Reshaping a nanobody against a UPF0102 protein

A helix that mixes acidic, amide and hydrocarbon side chains, with a loop lying alongside it, poses a chemical problem: a binder must cover the greasy surface without stranding polar groups away from water. The site here belongs to UPF0102 protein FHS30_002326 from Simiduia, and the binder is a nanobody. All structures are predicted, and every binding verdict is computed from them rather than measured.

Target sequence: MGAKRGDEAEALAEAYLCQQGLTVLTRNFRVRGGEIDLVMDHQGTTVFVEVRLRANRRFASPLESVTASKQQKLQHAAQHYLAQFTQRQHTPCRFDVIAFADLAQQPEWLQAAFN

Starting nanobody: QVQLVESGGGLVQAGGSLRLSCAASGRHARALDMGWFRQAPGKEREIVGAITPFGDKTYYADSVRGRVTISRDYAQNTVYLQMNSLKPEDTAVYYCAASKRPSSEIGIREEDYDYWGQGTQVTVSS

Predicted starting complex, target first:
């Protein structure tokens, strides 16, 4: 994701998810081999969020833009997150996707988009 | 850092209209709730209205309900306050404000807002 538009997309995704009742735990969690755009709490569930900004609104579905390789990198980073923040190790977690076709409009939110 | 610059204030006759503008700049300013507050001489600053980043929720104080509209231009990152049917009691310094924390509820209190403009004077003559 490009630096300036990627930063804006992540900030807008955070704002949107907070309006839906989620709270931020960590932004831009990075480890060797992976990163997570947002880690959020949703009623005790740890939610690992991938934020996508599609260059072409006619392109594939939001889930199709998160490749198997990207899913594996997200899963790797999530395992490290849970190892580091041990209070979350035994609570539910899931992976969500936030996809913007246009930053001026609300994103599409895919809850539990993959495992 | 978020910076807010108000404009559009001035002198207007009772019953008239005025549109205030707030240009927001700075990192992630687009993702913040925006509010308009006002302070009349000798009074505490009070909310006028507020709007979420996507404009899907708005709030208006009872004292102005039905007479003001808050809107947002996402490309220019500017928030507008359209005020109609103005009364002398609307005379105040009007402040644009932005929240630094996303929340599930739109902020309506001064403490919900961390960034403030310098204000623009609105004077409504009888």
């Amino acid at each position: 994701m490009g630096a300036k538009r990627g930063d804006e997309a992540e900030a807008l995704a955070e704002a949107y998810l907070c309006q839906q009742g989620l709270t931020v735990l960590t932004r831009n969690f990075r480890v060797r081999g992976g990163e997570i755009d947002l880690v959020m709490d949703h009623q005790g569930t740890t939610v690992f969020v991938e934020v996508r900004l599609r260059a072409n609104r006619r392109f594939a579905s939001p889930l199709e833009s998160v490749t198997a390789s990207k899913q594996q990198k997200l899963q790797h980073a999530a395992q490290h997150y849970l190892a580091q923040f041990t209070q979350r190790q035994h609570t539910p977690c899931r992976f969500d996707v936030i996809a913007f076709a246009d930053l001026a409009q609300q994103p599409e939110w895919l809850q539990a988009a993959f495992n | 850092q978020v910076q807010l610059v108000e404009s559009g204030g001035g002198l207007v006759q009772a019953g008239g209209s005025l549109r205030l503008s707030c240009a927001a700049s700075g990192r992630h300013a687009r993702a913040l709730d925006m509010g308009w507050f006002r302070q009349a001489p000798g009074k505490e600053r009070e909310i006028v209205g507020a709007i979420t980043p996507f404009g899907d929720k708005t709030y208006y104080a009872d004292s102005v309900r039905g007479r003001v509209t808050i809107s947002r231009d996402y490309a220019q990152n500017t928030v507008y306050l359209q005020m109609n049917s103005l009364k002398p009691e609307d005379t105040a310094v009007y402040y644009c404000a932005a929240s630094k924390r996303p929340s599930s509820e739109i902020g309506i209190r001064e403490e919900d807002y961390d960034y403030w403009g310098q204000g623009t004077q609105v004077t409504v003559s009888s």

Numbering is sequential along each chain, with no antibody scheme. Each mutant is built on the current lead, initially the starting nanobody.

The first mutant has threonine in place of Phe54, a CDR2 residue lying against target Leu12, Phe100 and the loop from Ala104 to Pro107. Computed scoring places it far below the current lead. No reliable complex emerges, probably because a small polar side chain cannot fill the ring's space.

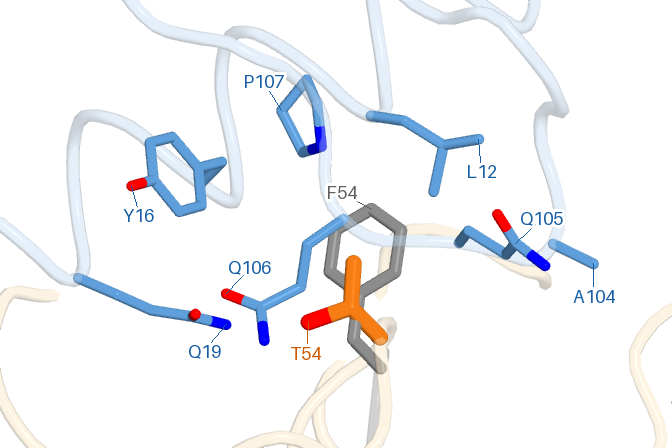
Threonine (orange) in place of Phe54 (gray), with target residues including Leu12, Tyr16 and Pro107 in blue. Here and below, any dashes link polar atoms that lie close in one sampled model; the text counts only contacts that most of the models share.

The next mutant puts tyrosine in place of Arg30 in CDR1, with asparagine for Ser103 and tyrosine for Ser104 in CDR3. Arg30 touches target Leu12 and hydrogen-bonds to the target's Leu103 backbone, Ser103 grazes target Cys18 and Gln19, and Ser104 bonds backbone to backbone with that cysteine. The predicted verdict is strongly destabilizing for binding. Without a dependable pose, the blame cannot be divided.

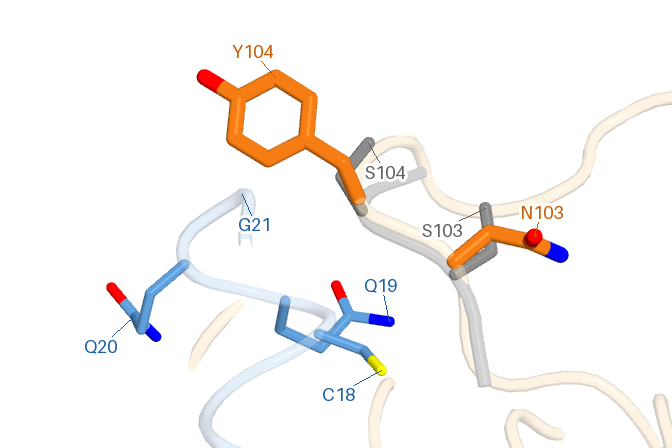
Tyrosine for Ser104 and asparagine for Ser103, with target Cys18 through Gly21.

Leucine then goes in place of Thr52, which rests on target Gln19 from CDR2. Under this substitution, predicted binding is worse. Leucine still meets Gln19, while binder Phe54 gains contact with target Ala15 and Gln19 and leaves target Gln105. The added bulk may nudge the ring out of position.

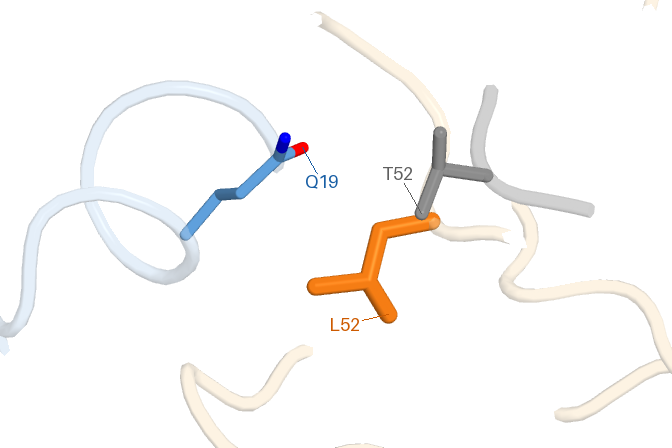
Leucine in place of Thr52, with target Gln19.

Another CDR2 mutant has leucine in place of both Pro53 and Phe54, and serine in place of Asp56. Phe54 bridges the target's helix and loop, whereas Pro53 only skims the helix and Asp56 brushes target Gln19 and Gln106. Modelled binding is greatly worsened, and no trustworthy pose results. Losing the ring is a plausible cause, though it is not isolated here.

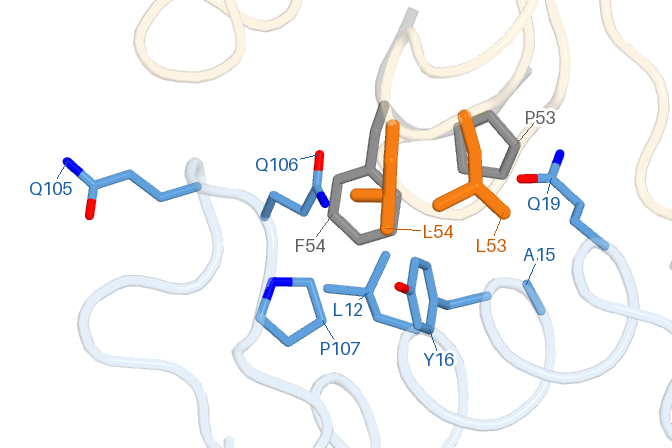
Leucines in place of Pro53 and Phe54, with target Leu12, Ala15, Tyr16 and Pro107.

In CDR3, lysine goes in place of Ser104, whose backbone bonds to that of target Cys18. The prediction places this mutant above the current lead, and it takes over. Lys104 lies against target Gly21, and binder Asp56 now rests on target Gln106. The longer side chain probably reaches surface beyond the helix while keeping its charge in water.

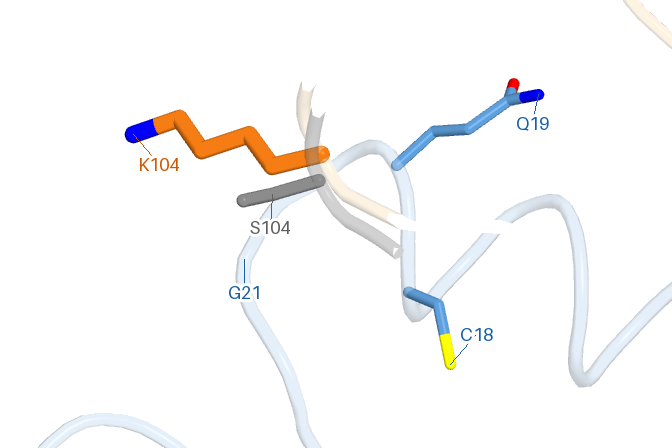
Lysine in place of Ser104, with target Cys18, Gln19 and Gly21.

With Lys104 retained, leucine goes in place of the binder's Arg27, which forms a salt bridge from CDR1 to target Asp7. The change is computed to destabilize binding. Leucine finds no lasting partner, and binder His28 loses a hydrogen bond to Asp7, suggesting that the salt bridge also steadies its neighbor.

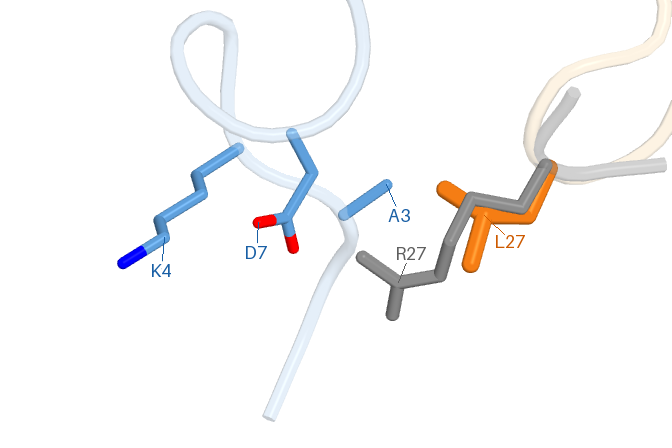
Leucine in place of binder Arg27, with target Ala3, Lys4 and Asp7.

The following mutant has histidine in place of binder Arg27, isoleucine for Arg30 and tyrosine for Phe54. In the current lead, Arg27 pairs with target Asp7, Arg30 lightly meets target Glu8 and Leu12, and Phe54 sits between helix and loop. Under these substitutions, binding is expected to be worse. His27 scarcely reaches Asp7, Ile30 rests on Leu12, and Tyr54 hydrogen-bonds to the target backbone at Leu103 and Gln105 but leaves target Phe100 and Pro107. Binder His28 and Asp56 also lose hydrogen bonds. The losses seem to outweigh the gains, with no single culprit identifiable.

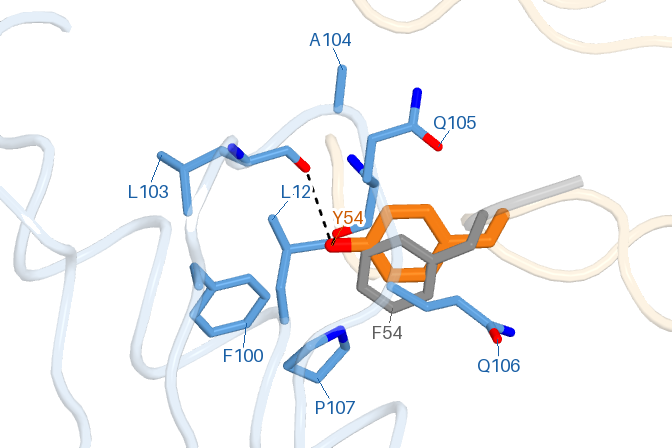
Tyrosine in place of Phe54, with target Leu12, Phe100 and Leu103 through Pro107.

Next come glutamine in place of Phe54, methionine for Pro102 and tyrosine for Lys104. The ring contacts target Leu12, Phe100 and the loop, while the CDR3 residues touch target Ala15 and Gly21, respectively. The computed verdict is sharply worsened binding. No convincing pose is found, as with the earlier mutants lacking an aromatic residue at 54, although any of the substitutions could contribute.

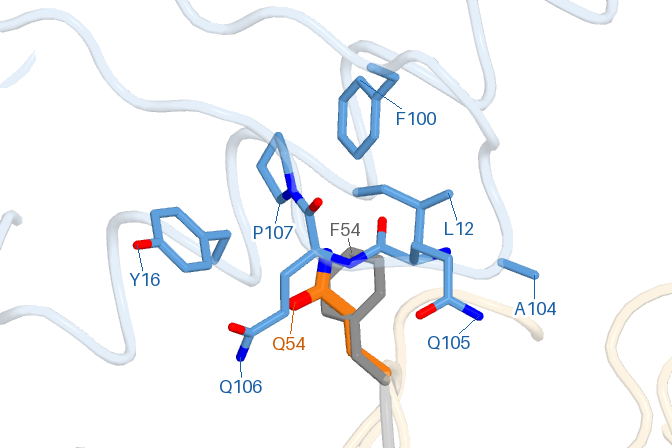
Glutamine in place of Phe54, laid onto the earlier design's pose, with target Leu12, Tyr16, Phe100 and Pro107.

Tryptophan now goes in place of Pro53, which only grazes target Ala15 and Gln19. Computed scoring puts it far below the current lead, and the model cannot settle on a complex. Proline may shape CDR2, or there may be no room for a larger side chain. Either would fit the earlier mutant with leucine here.

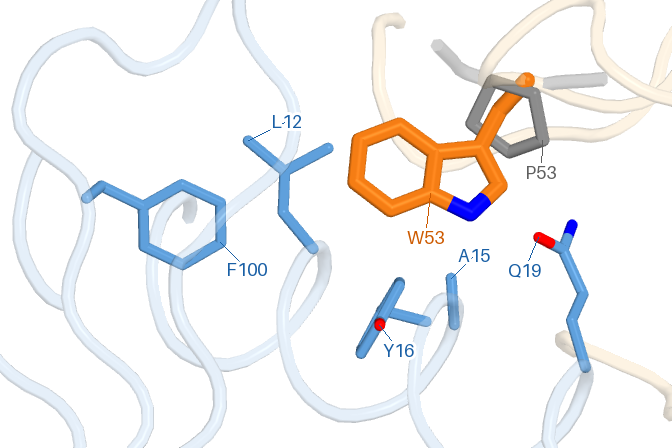
Tryptophan in place of Pro53, with target Leu12, Ala15, Tyr16 and Gln19.

Another mutant combines tryptophan in place of Phe54 with threonine for Arg101 and glycine for Ser103. Phe54 occupies the pocket between helix and loop. In CDR3, Arg101 sits near the target's similarly charged Arg27, and Ser103 skims target Cys18 and Gln19. The combination is predicted to stabilize binding, and all three substitutions enter the current lead.

Trp54 keeps the old ring's contacts, adds target Tyr16 and Ala104, and hydrogen-bonds to the target backbone at Leu103 and Gln105. Thr101 has no persistent contact, Gly103 remains peripheral, and binder Lys104 gains a backbone bond to target Cys18. A fuller pocket, less charge repulsion and a more flexible CDR3 could each help, but their shares cannot be separated.

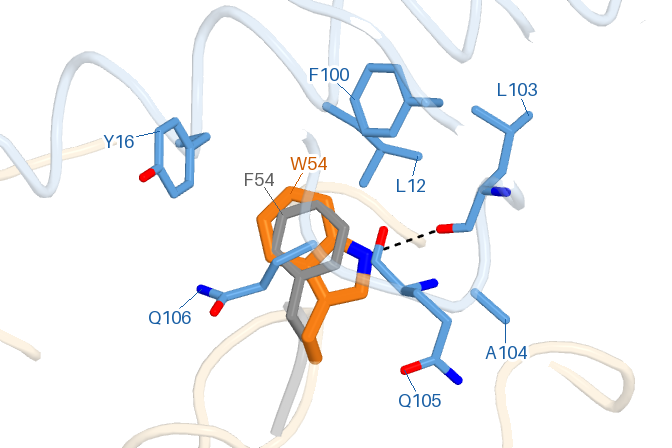
Tryptophan in place of Phe54, with target Leu12, Tyr16, Phe100 and Leu103 through Gln106.

Back in CDR1, threonine goes in place of His28, which hydrogen-bonds to target Asp7 and lies against both it and target Ala11. Under this substitution, modelled binding is far worse. Threonine keeps only Ala11, and the binder's framework Tyr74 loses its hold on target Glu8 and Leu103, although binder Arg30 gains contacts. Threonine is probably too short to serve both Asp7 and Ala11.

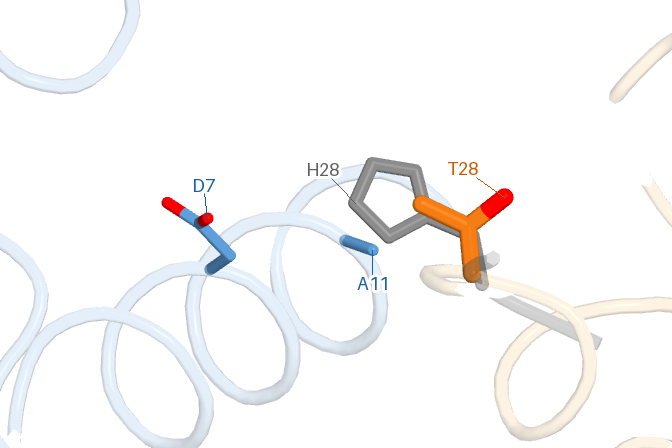
Threonine in place of His28, with target Asp7 and Ala11.

Leucine next goes in place of Lys104, which touches target Gly21 and shares a backbone hydrogen bond with target Cys18. The predicted verdict is worsened binding. Leucine makes only glancing contact from Cys18 to Gly21, so a branched hydrocarbon may suit this spot less than a flexible chain with a charged tip.

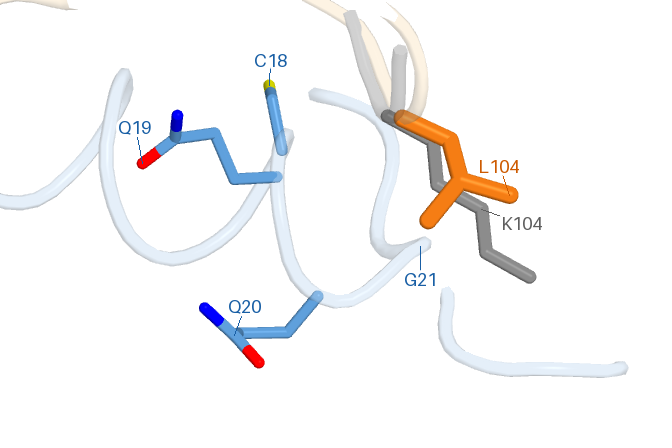
Leucine in place of Lys104, with target Cys18 through Gly21.

A further mutant has alanine in place of Asp56, leucine for Pro102 and tyrosine for Gly103. Asp56 touches and hydrogen-bonds to target Gln106, Pro102 covers target Ala15 and Cys18, and Gly103 brushes target Cys18 and Gln19. The calculation ranks it far below the current lead. Ala56 and Leu102 hardly meet the target, while Tyr103 reaches target Gly21 and Thr23 and binder Lys57 bonds to the Gln19 backbone. The new contacts apparently do not repay the lost ones, though no substitution is tested alone.

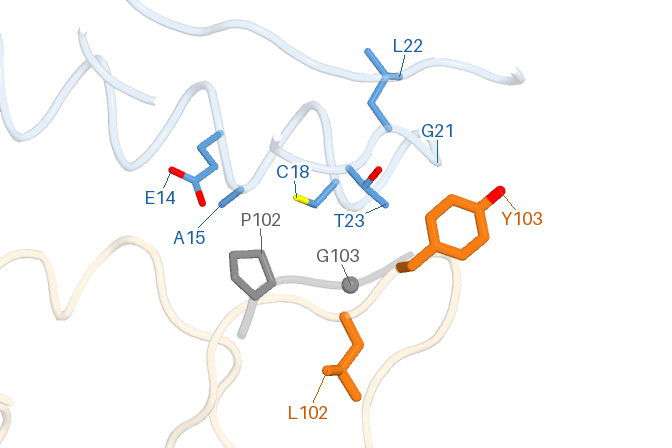
Tyrosine for Gly103 and leucine for Pro102, with target Ala15, Cys18, Gly21 and Thr23.

Valine then goes in place of Ala31, a CDR1 residue set against target Ala11 and Leu12. The change is computed to be strongly destabilizing for binding. No reliable pose remains, suggesting that the helix lies too close to admit a branched side chain.

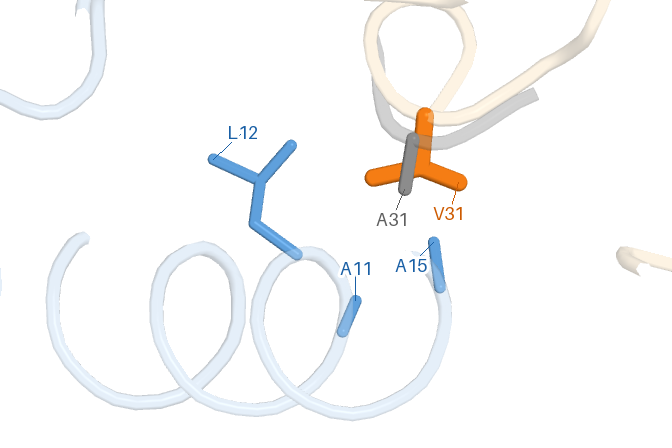
Valine in place of Ala31, with target Ala11, Leu12 and Ala15.

In CDR3, lysine goes in place of Pro102, which rests on target Ala15 and Cys18. Under this substitution, predicted binding is better, and the mutant becomes the current lead. Lys102 has no stable target contact, but binder Thr101 takes over Ala15 and Cys18. Meanwhile, binder Lys100 approaches the target's positive Arg27, binder Arg30 loses a salt bridge to target Glu8, and Lys104 loses its backbone bond. Removing proline may let the loop resettle, but the contacts do not clearly explain the gain.

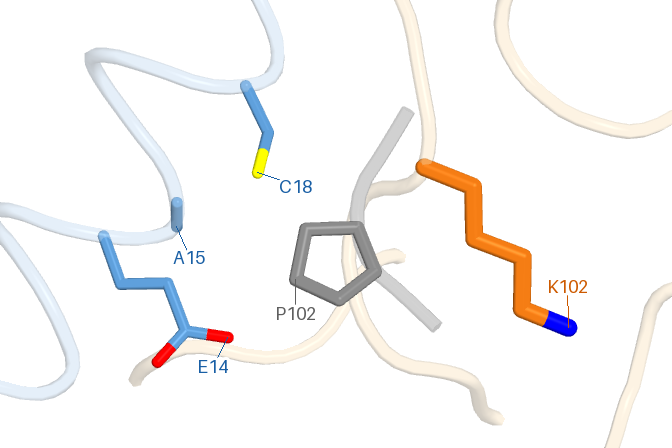
Lysine in place of Pro102, with target Glu14, Ala15 and Cys18.

This mutant is the best design overall, carrying Trp54, Thr101, Lys102, Gly103 and Lys104. It is predicted to bind far better than the starting nanobody, with a confidently modelled interface.

Final nanobody: QVQLVESGGGLVQAGGSLRLSCAASGRHARALDMGWFRQAPGKEREIVGAITPWGDKTYYADSVRGRVTISRDYAQNTVYLQMNSLKPEDTAVYYCAASKTKGKEIGIREEDYDYWGQGTQVTVSS

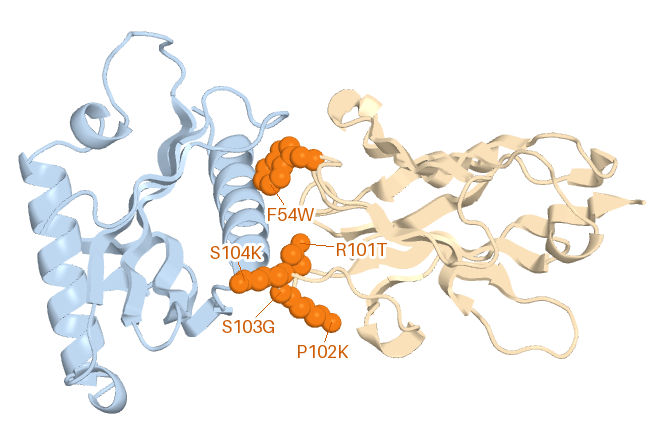
The final complex, with the target pale blue, the binder pale orange and side chains that differ from the start as orange spheres.

The predictions favor a large aromatic residue at binder position 54, with tryptophan in the best design filling the pocket formed by target Leu12, Tyr16, Phe100 and the adjoining loop. In CDR1, they favor positive Arg27 and hydrogen-bonding His28 facing target Asp7, with small Ala31 against the helix. Binder Asp56 and Tyr74 add hydrogen bonds to target Gln19 and Glu8, respectively. In CDR3, they favor lysine over proline at 102, with Thr101 covering target Ala15, Cys18 and Gln19, and a long, charged Lys104 beside target Gln20 and Gly21. They argue against removing the ring at 54, adding bulk at 31, 52 or 53, depriving target Asp7 of its partners, or putting leucine at 104.